The target is an HTH crp-type domain-containing protein from Gammaproteobacteria, possibly a single domain of it, with this sequence: MIALLEDVTFSAIDTRLSKVLLAEESGIITLTHQELATKLGSAREVISRHLKRFEAYGWVSLNRGTVTLLDTEALGKIADKH

The starting design is a helical minibinder of 83 residues: SRAAKRILKRAKTVLKNGSENIIKAFLDFAKFVVKKAEKKKKSKKIIKYLKELIKYAKKLLKEPGNKKIMKKIIEIAIKIANQ

Modelled complex:
């Protein structure tokens, strides 16, 4: 049992991660993958895998110490998914 | 445009925190915006300003904290926002 939010019918790591990323108004998230994982109640490895998938789609850019939002429209669609 | 407003906002972040990781984040976003603008066939003037912005962001990576380069980035970002 990994996710405490499975009791929320529409909770998925992608949706929750997108919401957390979009909350940063600057579009530059300086949280580490571990800090994001802690914030989401998930393992660092799981968050890293999801972020790499977002990077592969061209939605974010991953660098040392940053997650940079690129395609905020695409992320917004994921964040609004029900 | 919303992309122009985001460019200016992130350029201001570079001005406040000119660390290499923030400059790289700005550069990656500027490259994304250029690619998008070319795909959508935005004006040659806007694309020229965006490419100039990338040029100075690359220079700033080589000289983090260079205030002259930071000023130039802000000036270009304002020109983009006023289009």
């Amino acid at each position: 049992m990994i996710a405490l939010l499975e009791d929320v019918t529409f909770s998925a790591i992608d949706t929750r991660l997108s919401k957390v990323l979009l909350a940063e108004e600057s579009g530059i998230i300086t949280l580490t993958h571990q800090e994001l994982a802690t914030k989401l109640g998930s393992a660092r490895e799981v968050i890293s895998r999801h972020l790499k998938r977002f990077e592969a789609y061209g939605w974010v850019s991953l660098n040392r110490g940053t997650v940079t939002l690129l395609d905020t429209e695409a992320l917004g669609k994921i964040a609004d998914k029900h | 445009s919303r992309a122009a407003k985001r460019i200016l906002k992130r350029a201001k972040t570079v001005l406040k925190n000119g660390s290499e990781n923030i400059i790289k984040a700005f550069l990656d976003f500027a490259k994304f915006v250029v690619k998008k603008a070319e795909k959508k066939k935005k004006s040659k003037k806007i694309i020229k300003y965006l490419k100039e912005l990338i040029k100075y962001a690359k220079k700033l990576l080589k000289e983090p904290g260079n205030k002259k380069i930071m000023k130039k980035i802000i000036e270009i970002a304002i020109k983009i926002a006023n289009q």

The site consists mainly of target strands and neighboring loops. From binder helix 1, Lys9 forms a salt bridge with target Glu25, while Arg10 lies against target Gly27 and hydrogen bonds to the backbone of Ser26 and Leu69. On binder helix 2, Asn21 meets target Thr66, Ile22 meets target Ile28, and Ala25 sits against target Ile28 and Thr68. Binder Asp28 hydrogen bonds to target Ser61 and Asn63, and binder Phe29 and Phe32 both rest on target Leu70, with Phe32 also reaching Asp71.

All structures and binding outcomes here are computed predictions, not measurements. Each mutant is built from and compared with the working design, the best so far.

The first mutant combines Lys9Phe, Lys24Leu and Phe32Met, and is computed to be strongly unfavorable. No reliable bound arrangement emerges. The substitutions remove the charge paired with target Glu25, a lysine grazing target Asn63, and the ring against target Leu70 and Asp71, and their effects cannot be separated.

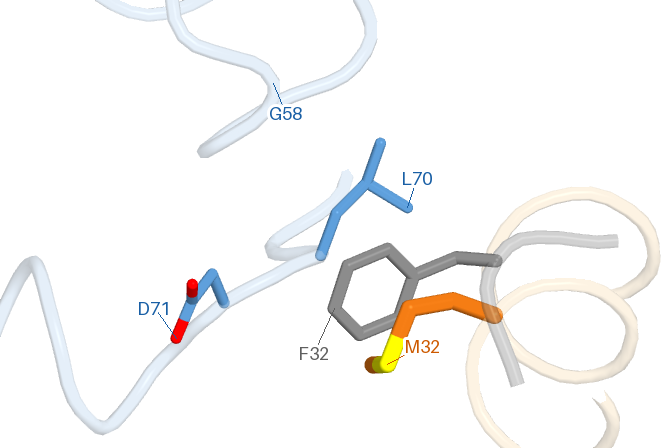
Phe32Met is shown near target Gly58, Leu70 and Asp71, with the old side chain gray, the new one orange and target residues blue. Here and below, any dashes link polar atoms that lie close in one sampled model; the text follows the consensus of the predictions, so the two can differ.

Ala25Phe with Phe32Leu is expected to hurt badly. The binder's placement becomes uncertain. A phenyl ring may not fit where the alanine methyl meets target Ile28 and Thr68, and leucine may be a poor replacement for the flat ring on target Leu70.

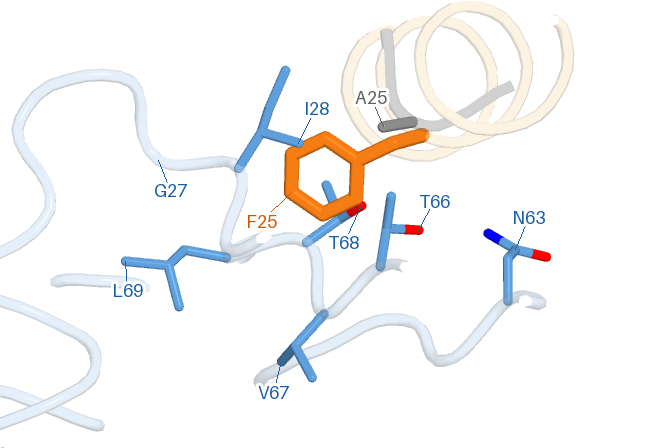
Ala25Phe is overlaid on the earlier design's pose, near target Ile28, Thr66 and Thr68.

Phe32Ile alone is computed to be highly unfavorable. Exchanging the ring on target Leu70 and Asp71 is enough to leave the complex poorly defined. Isoleucine is also hydrophobic, but shorter and beta-branched, so this patch probably selects for shape and reach as well.

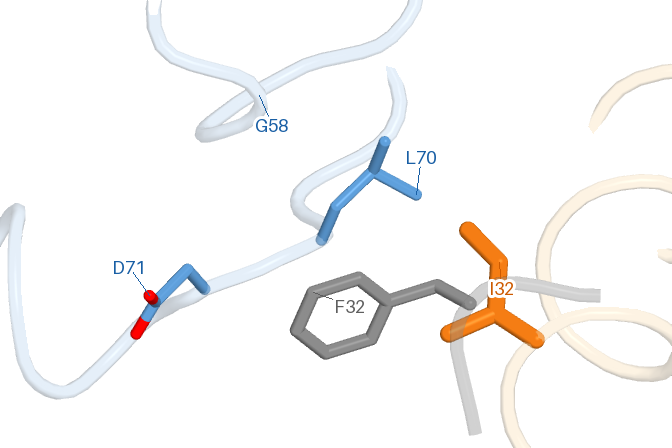
Phe32Ile appears beside target Gly58, Leu70 and Asp71.

Pairing Arg10Gln with Ala25Glu is expected to hurt greatly. There is no dependable model of the new contacts. Glutamate may crowd target Ile28 and Thr68 and bury a charge, but the arginine that bonds to the target backbone changes too, so the cause stays open.

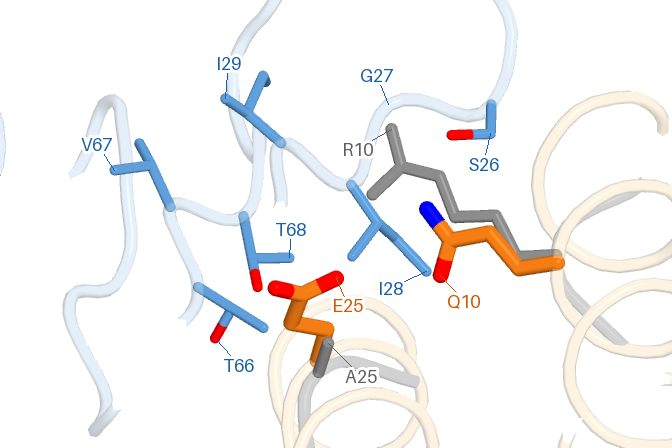
Arg10Gln and Ala25Glu are superimposed on the earlier pose, with target Ser26, Gly27, Ile28 and Thr68.

Arg6Leu is computed to be favorable, and this mutant becomes the working design. Both side chains only brush target Thr72 from helix 1, so the contacts do not explain the gain.

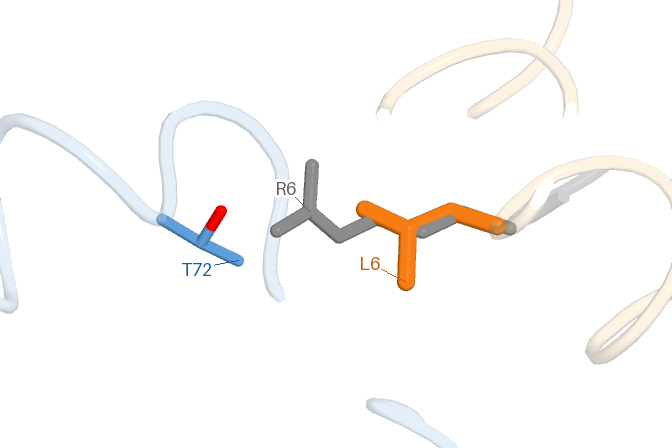
Arg6Leu is shown with target Thr72.

Together, Lys9His and Phe29Asp are expected to hurt severely. The binder cannot be placed with confidence. Mostly neutral histidine is a weak partner for target Glu25, and aspartate brings a charge to the nonpolar side chain of target Leu70. Either could contribute.

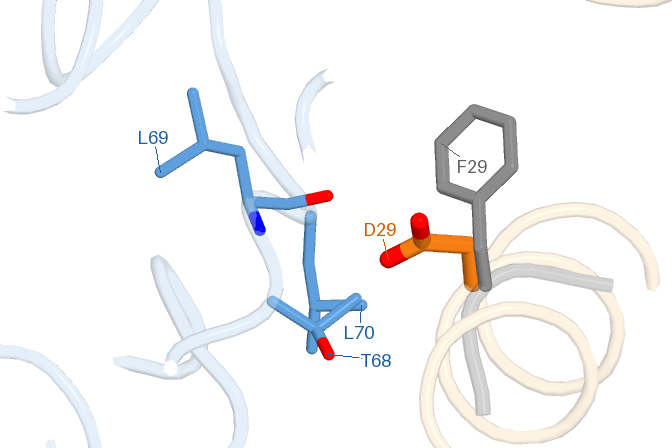
Phe29Asp is laid onto the earlier pose beside target Thr68, Leu69 and Leu70.

The mutant carrying Phe29Leu and Phe32Asp is computed to be very unfavorable. Both rings on target Leu70 are gone, and no convincing complex remains. Lost nonpolar contact is a plausible cause, as is repulsion between binder Asp32 and target Asp71.

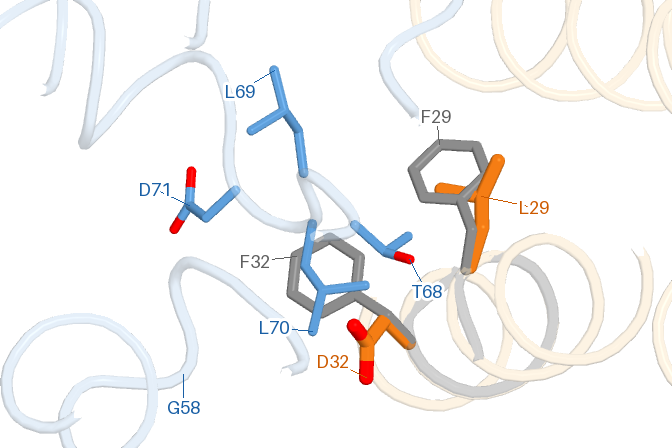
Phe29Leu and Phe32Asp are overlaid on the earlier pose near target Leu70 and Asp71.

Lys9Arg is computed to be about neutral and is not kept. The salt bridge to target Glu25 gives way to glancing contact with Glu25 and Ser26. That ion pair therefore seems dispensable, at least while the positive charge remains.

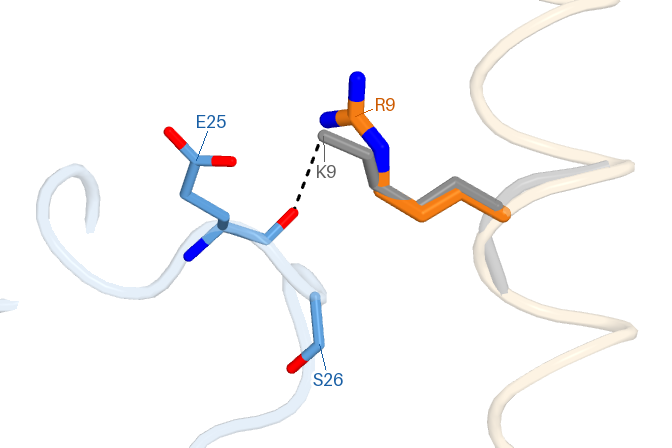
Lys9Arg appears with target Glu25 and Ser26.

On its own, Arg10Lys is expected to hurt a great deal. Lysine keeps the backbone hydrogen bond to target Ser26 and the contact with Gly27, and adds contact with Ile28, but loses the bond to the Leu69 backbone. Positive charge is evidently not enough here. Arginine's flat, branched end may suit the loop better, though the contacts alone do not establish why the penalty is so large.

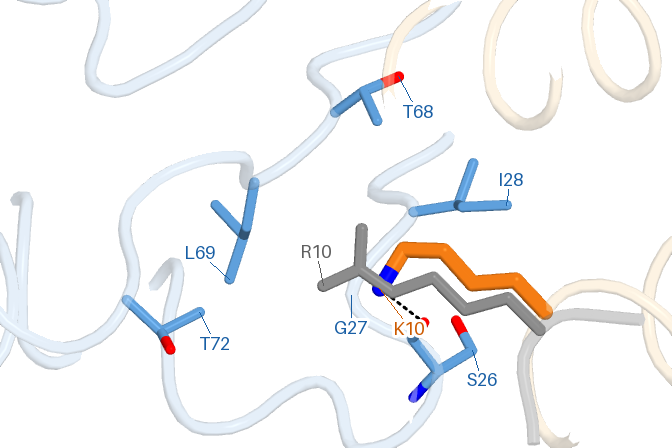
Arg10Lys is shown among target Ser26, Gly27, Ile28 and Leu69.

Glu75Lys with Asn82Ala is expected to make little difference, and the working design stays the same. Both positions lie on helix 4 and have no lasting contact with the target before or after.

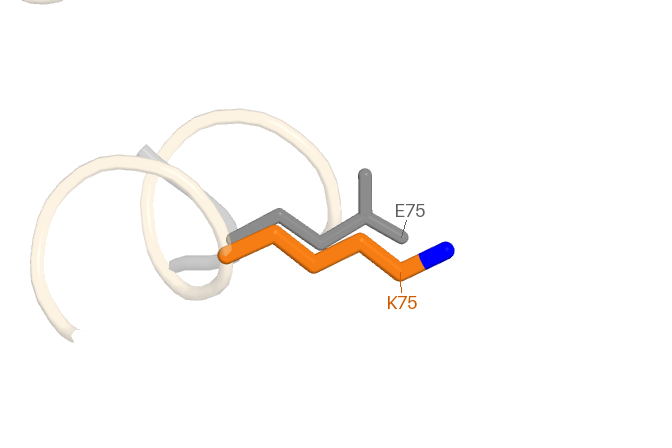
Glu75Lys is shown with no target residue close enough to draw.

Combining Lys9Glu and Ala25Gly is computed to be unfavorable. Binder Glu9 loses the pairing with target Glu25, which may now repel it. Binder Gly25 only skims target Ser61, Asn63 and Thr68, and glycine also tends to destabilize helices. Elsewhere, binder Asn21 trades target Thr66 for Asn63 and a backbone hydrogen bond to Arg64, binder Arg10 gains contact with target Ile28, and binder Asp28 loses its bond to target Asn63.

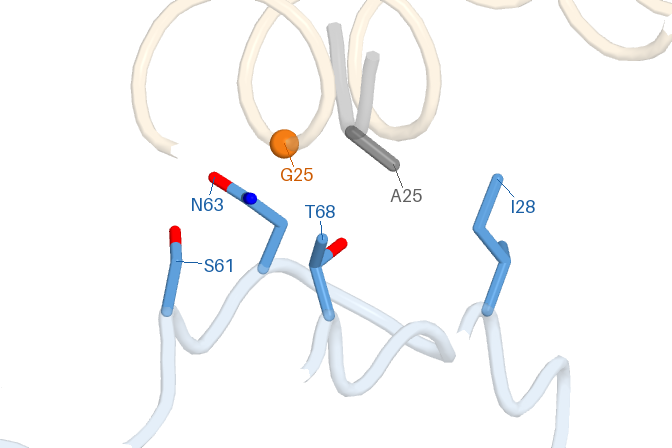
Ala25Gly appears near target Ile28, Ser61, Asn63 and Thr68.

Ala25Tyr plus Asp28Glu is expected to hurt substantially. No trustworthy placement is found. Tyrosine is probably too bulky for the space at target Ile28 and Thr68, and the longer acid may overshoot target Ser61 and Asn63.

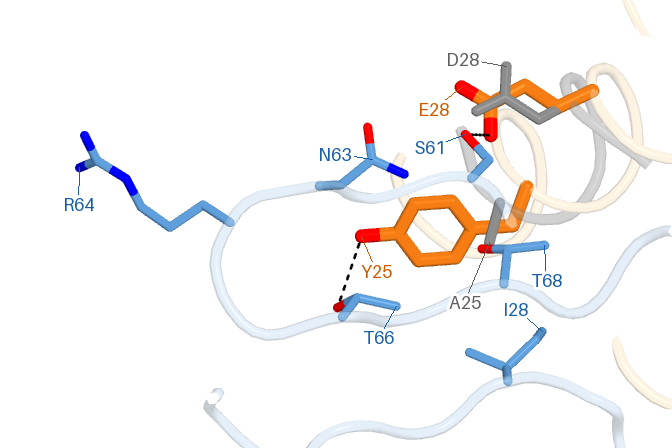
Ala25Tyr and Asp28Glu are shown with target Ile28, Ser61, Asn63 and Thr68.

The triple mutant Lys9Arg, Arg10Gln and Ala25Ser is expected to help, and all three substitutions enter the working design. Binder Ser25 keeps alanine's contacts with target Ile28 and Thr68 and adds hydrogen bonds to Thr66 and Thr68. Binder Gln10 holds the target Ser26 backbone and rests on Ile28, while binder Arg9 lies along target Glu25 and Ser26. Binder Leu6 also reaches target Ser26, and binder Asn21 bonds to the target Arg64 backbone.

A small hydroxyl meeting the threonines is an attractive explanation, but no mutant isolates it. Note that glutamine lacks the bond to target Leu69, just as lysine does, so that bond is not always required. The earlier result for Arg10Gln may likewise owe more to Ala25Glu.

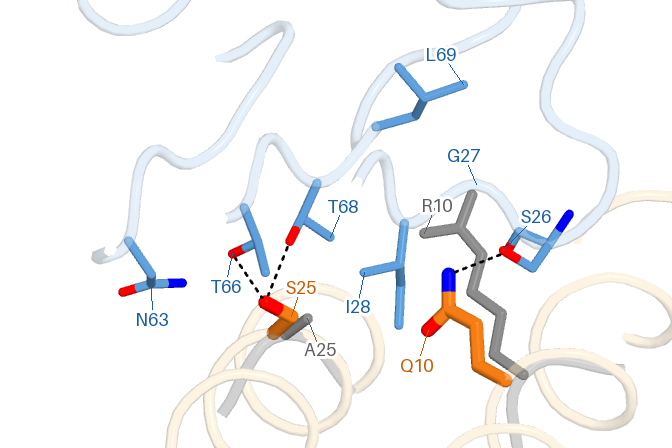
Arg10Gln and Ala25Ser appear with target Ser26, Ile28, Thr66 and Thr68.

Phe26Ala with Phe32Tyr is computed to be favorable, and both are carried forward. Tyrosine keeps an aromatic ring against target Leu70 and Asp71, and binder position 26 stays at the fringe of target Ile28. These contacts are essentially unchanged and do not reveal which substitution helps, or why.

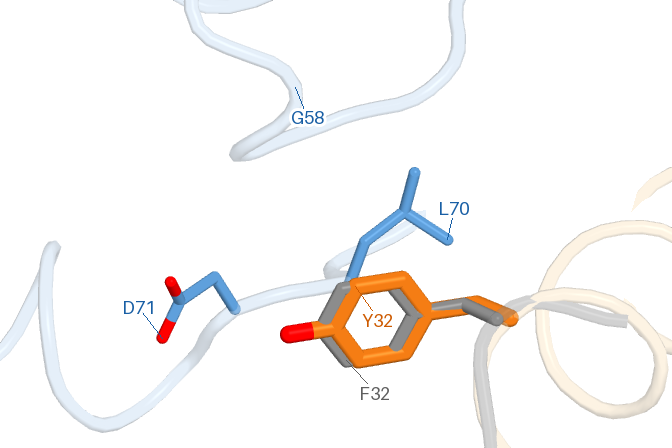
Phe32Tyr is shown beside target Gly58, Leu70 and Asp71.

Phe29Thr, Tyr56Leu and Lys79Leu together are computed to be strongly unfavorable. Binder Thr29 gains a hydrogen bond to the target Leu69 backbone but gives up Leu70. Binder Tyr32 now bonds to target Asp71 and binder Ile22 meets target Ile28, while binder Leu6 and Arg9 leave target Ser26 and binder Asn21 loses its bond to target Arg64. The new polar contacts may not repay the lost ring. Binder positions 56 and 79, on helices 3 and 4, make no persistent target contact but could affect the fold.

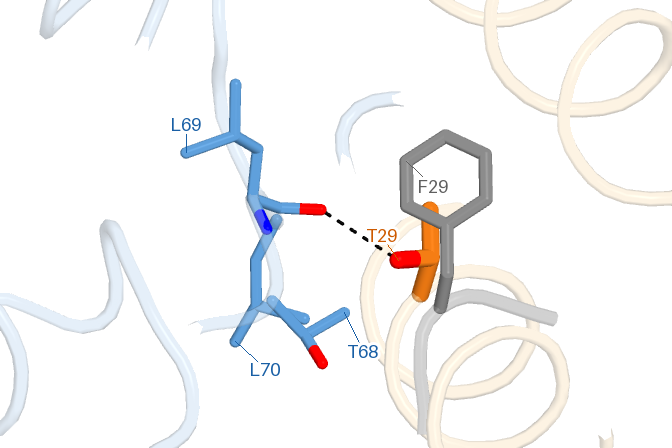
Phe29Thr appears next to target Thr68, Leu69 and Leu70.

Lys71Arg is expected neither to help nor to hurt, and is not adopted. It preserves the charge at a helix 4 position where neither side chain steadily engages the target.

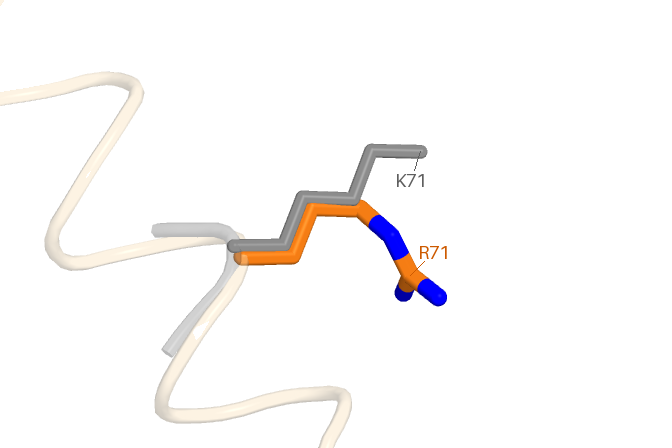
Lys71Arg is shown without target residues, as none is near enough.

The best design overall carries Arg6Leu, Lys9Arg, Arg10Gln, Ala25Ser, Phe26Ala and Phe32Tyr. It is computed to be far more favorable than the start, with a confidently predicted interface in which binder Arg9 also forms a salt bridge with target Glu25.

Its sequence is: SRAAKLILRQAKTVLKNGSENIIKSALDFAKYVVKKAEKKKKSKKIIKYLKELIKYAKKLLKEPGNKKIMKKIIEIAIKIANQ

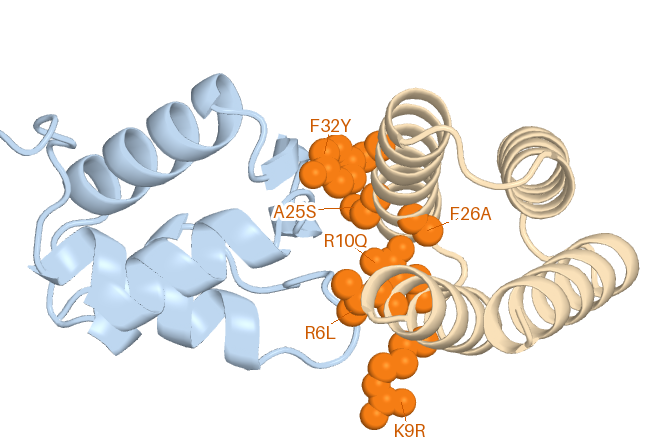
The final complex is shown with the target pale blue, the binder pale orange and side chains that differ from the start as orange spheres.

Against this target, the predictions favor aromatic rings on target Leu70, with phenylalanine at binder position 29 and tyrosine or phenylalanine at 32. The evidence is firmer at 32, since 29 changes only alongside other positions. They favor a small residue at binder position 25, where serine can bond to target Thr66 and Thr68, flanked by binder Asn21 for the target Arg64 backbone and binder Asp28 for target Ser61 and Asn63. On helix 1, they favor leucine at 6, a positive residue at 9 near target Glu25, and a partner for the target Ser26 backbone at 10, either arginine or, alongside binder Arg9 and Ser25, glutamine.

The clearest things to avoid in the binder are isoleucine at 32 and lysine at 10. Combined mutants also argue against bulk, charge or glycine at 25, a longer acid at 28, loss of the positive charge at 9, and removal of either ring from target Leu70.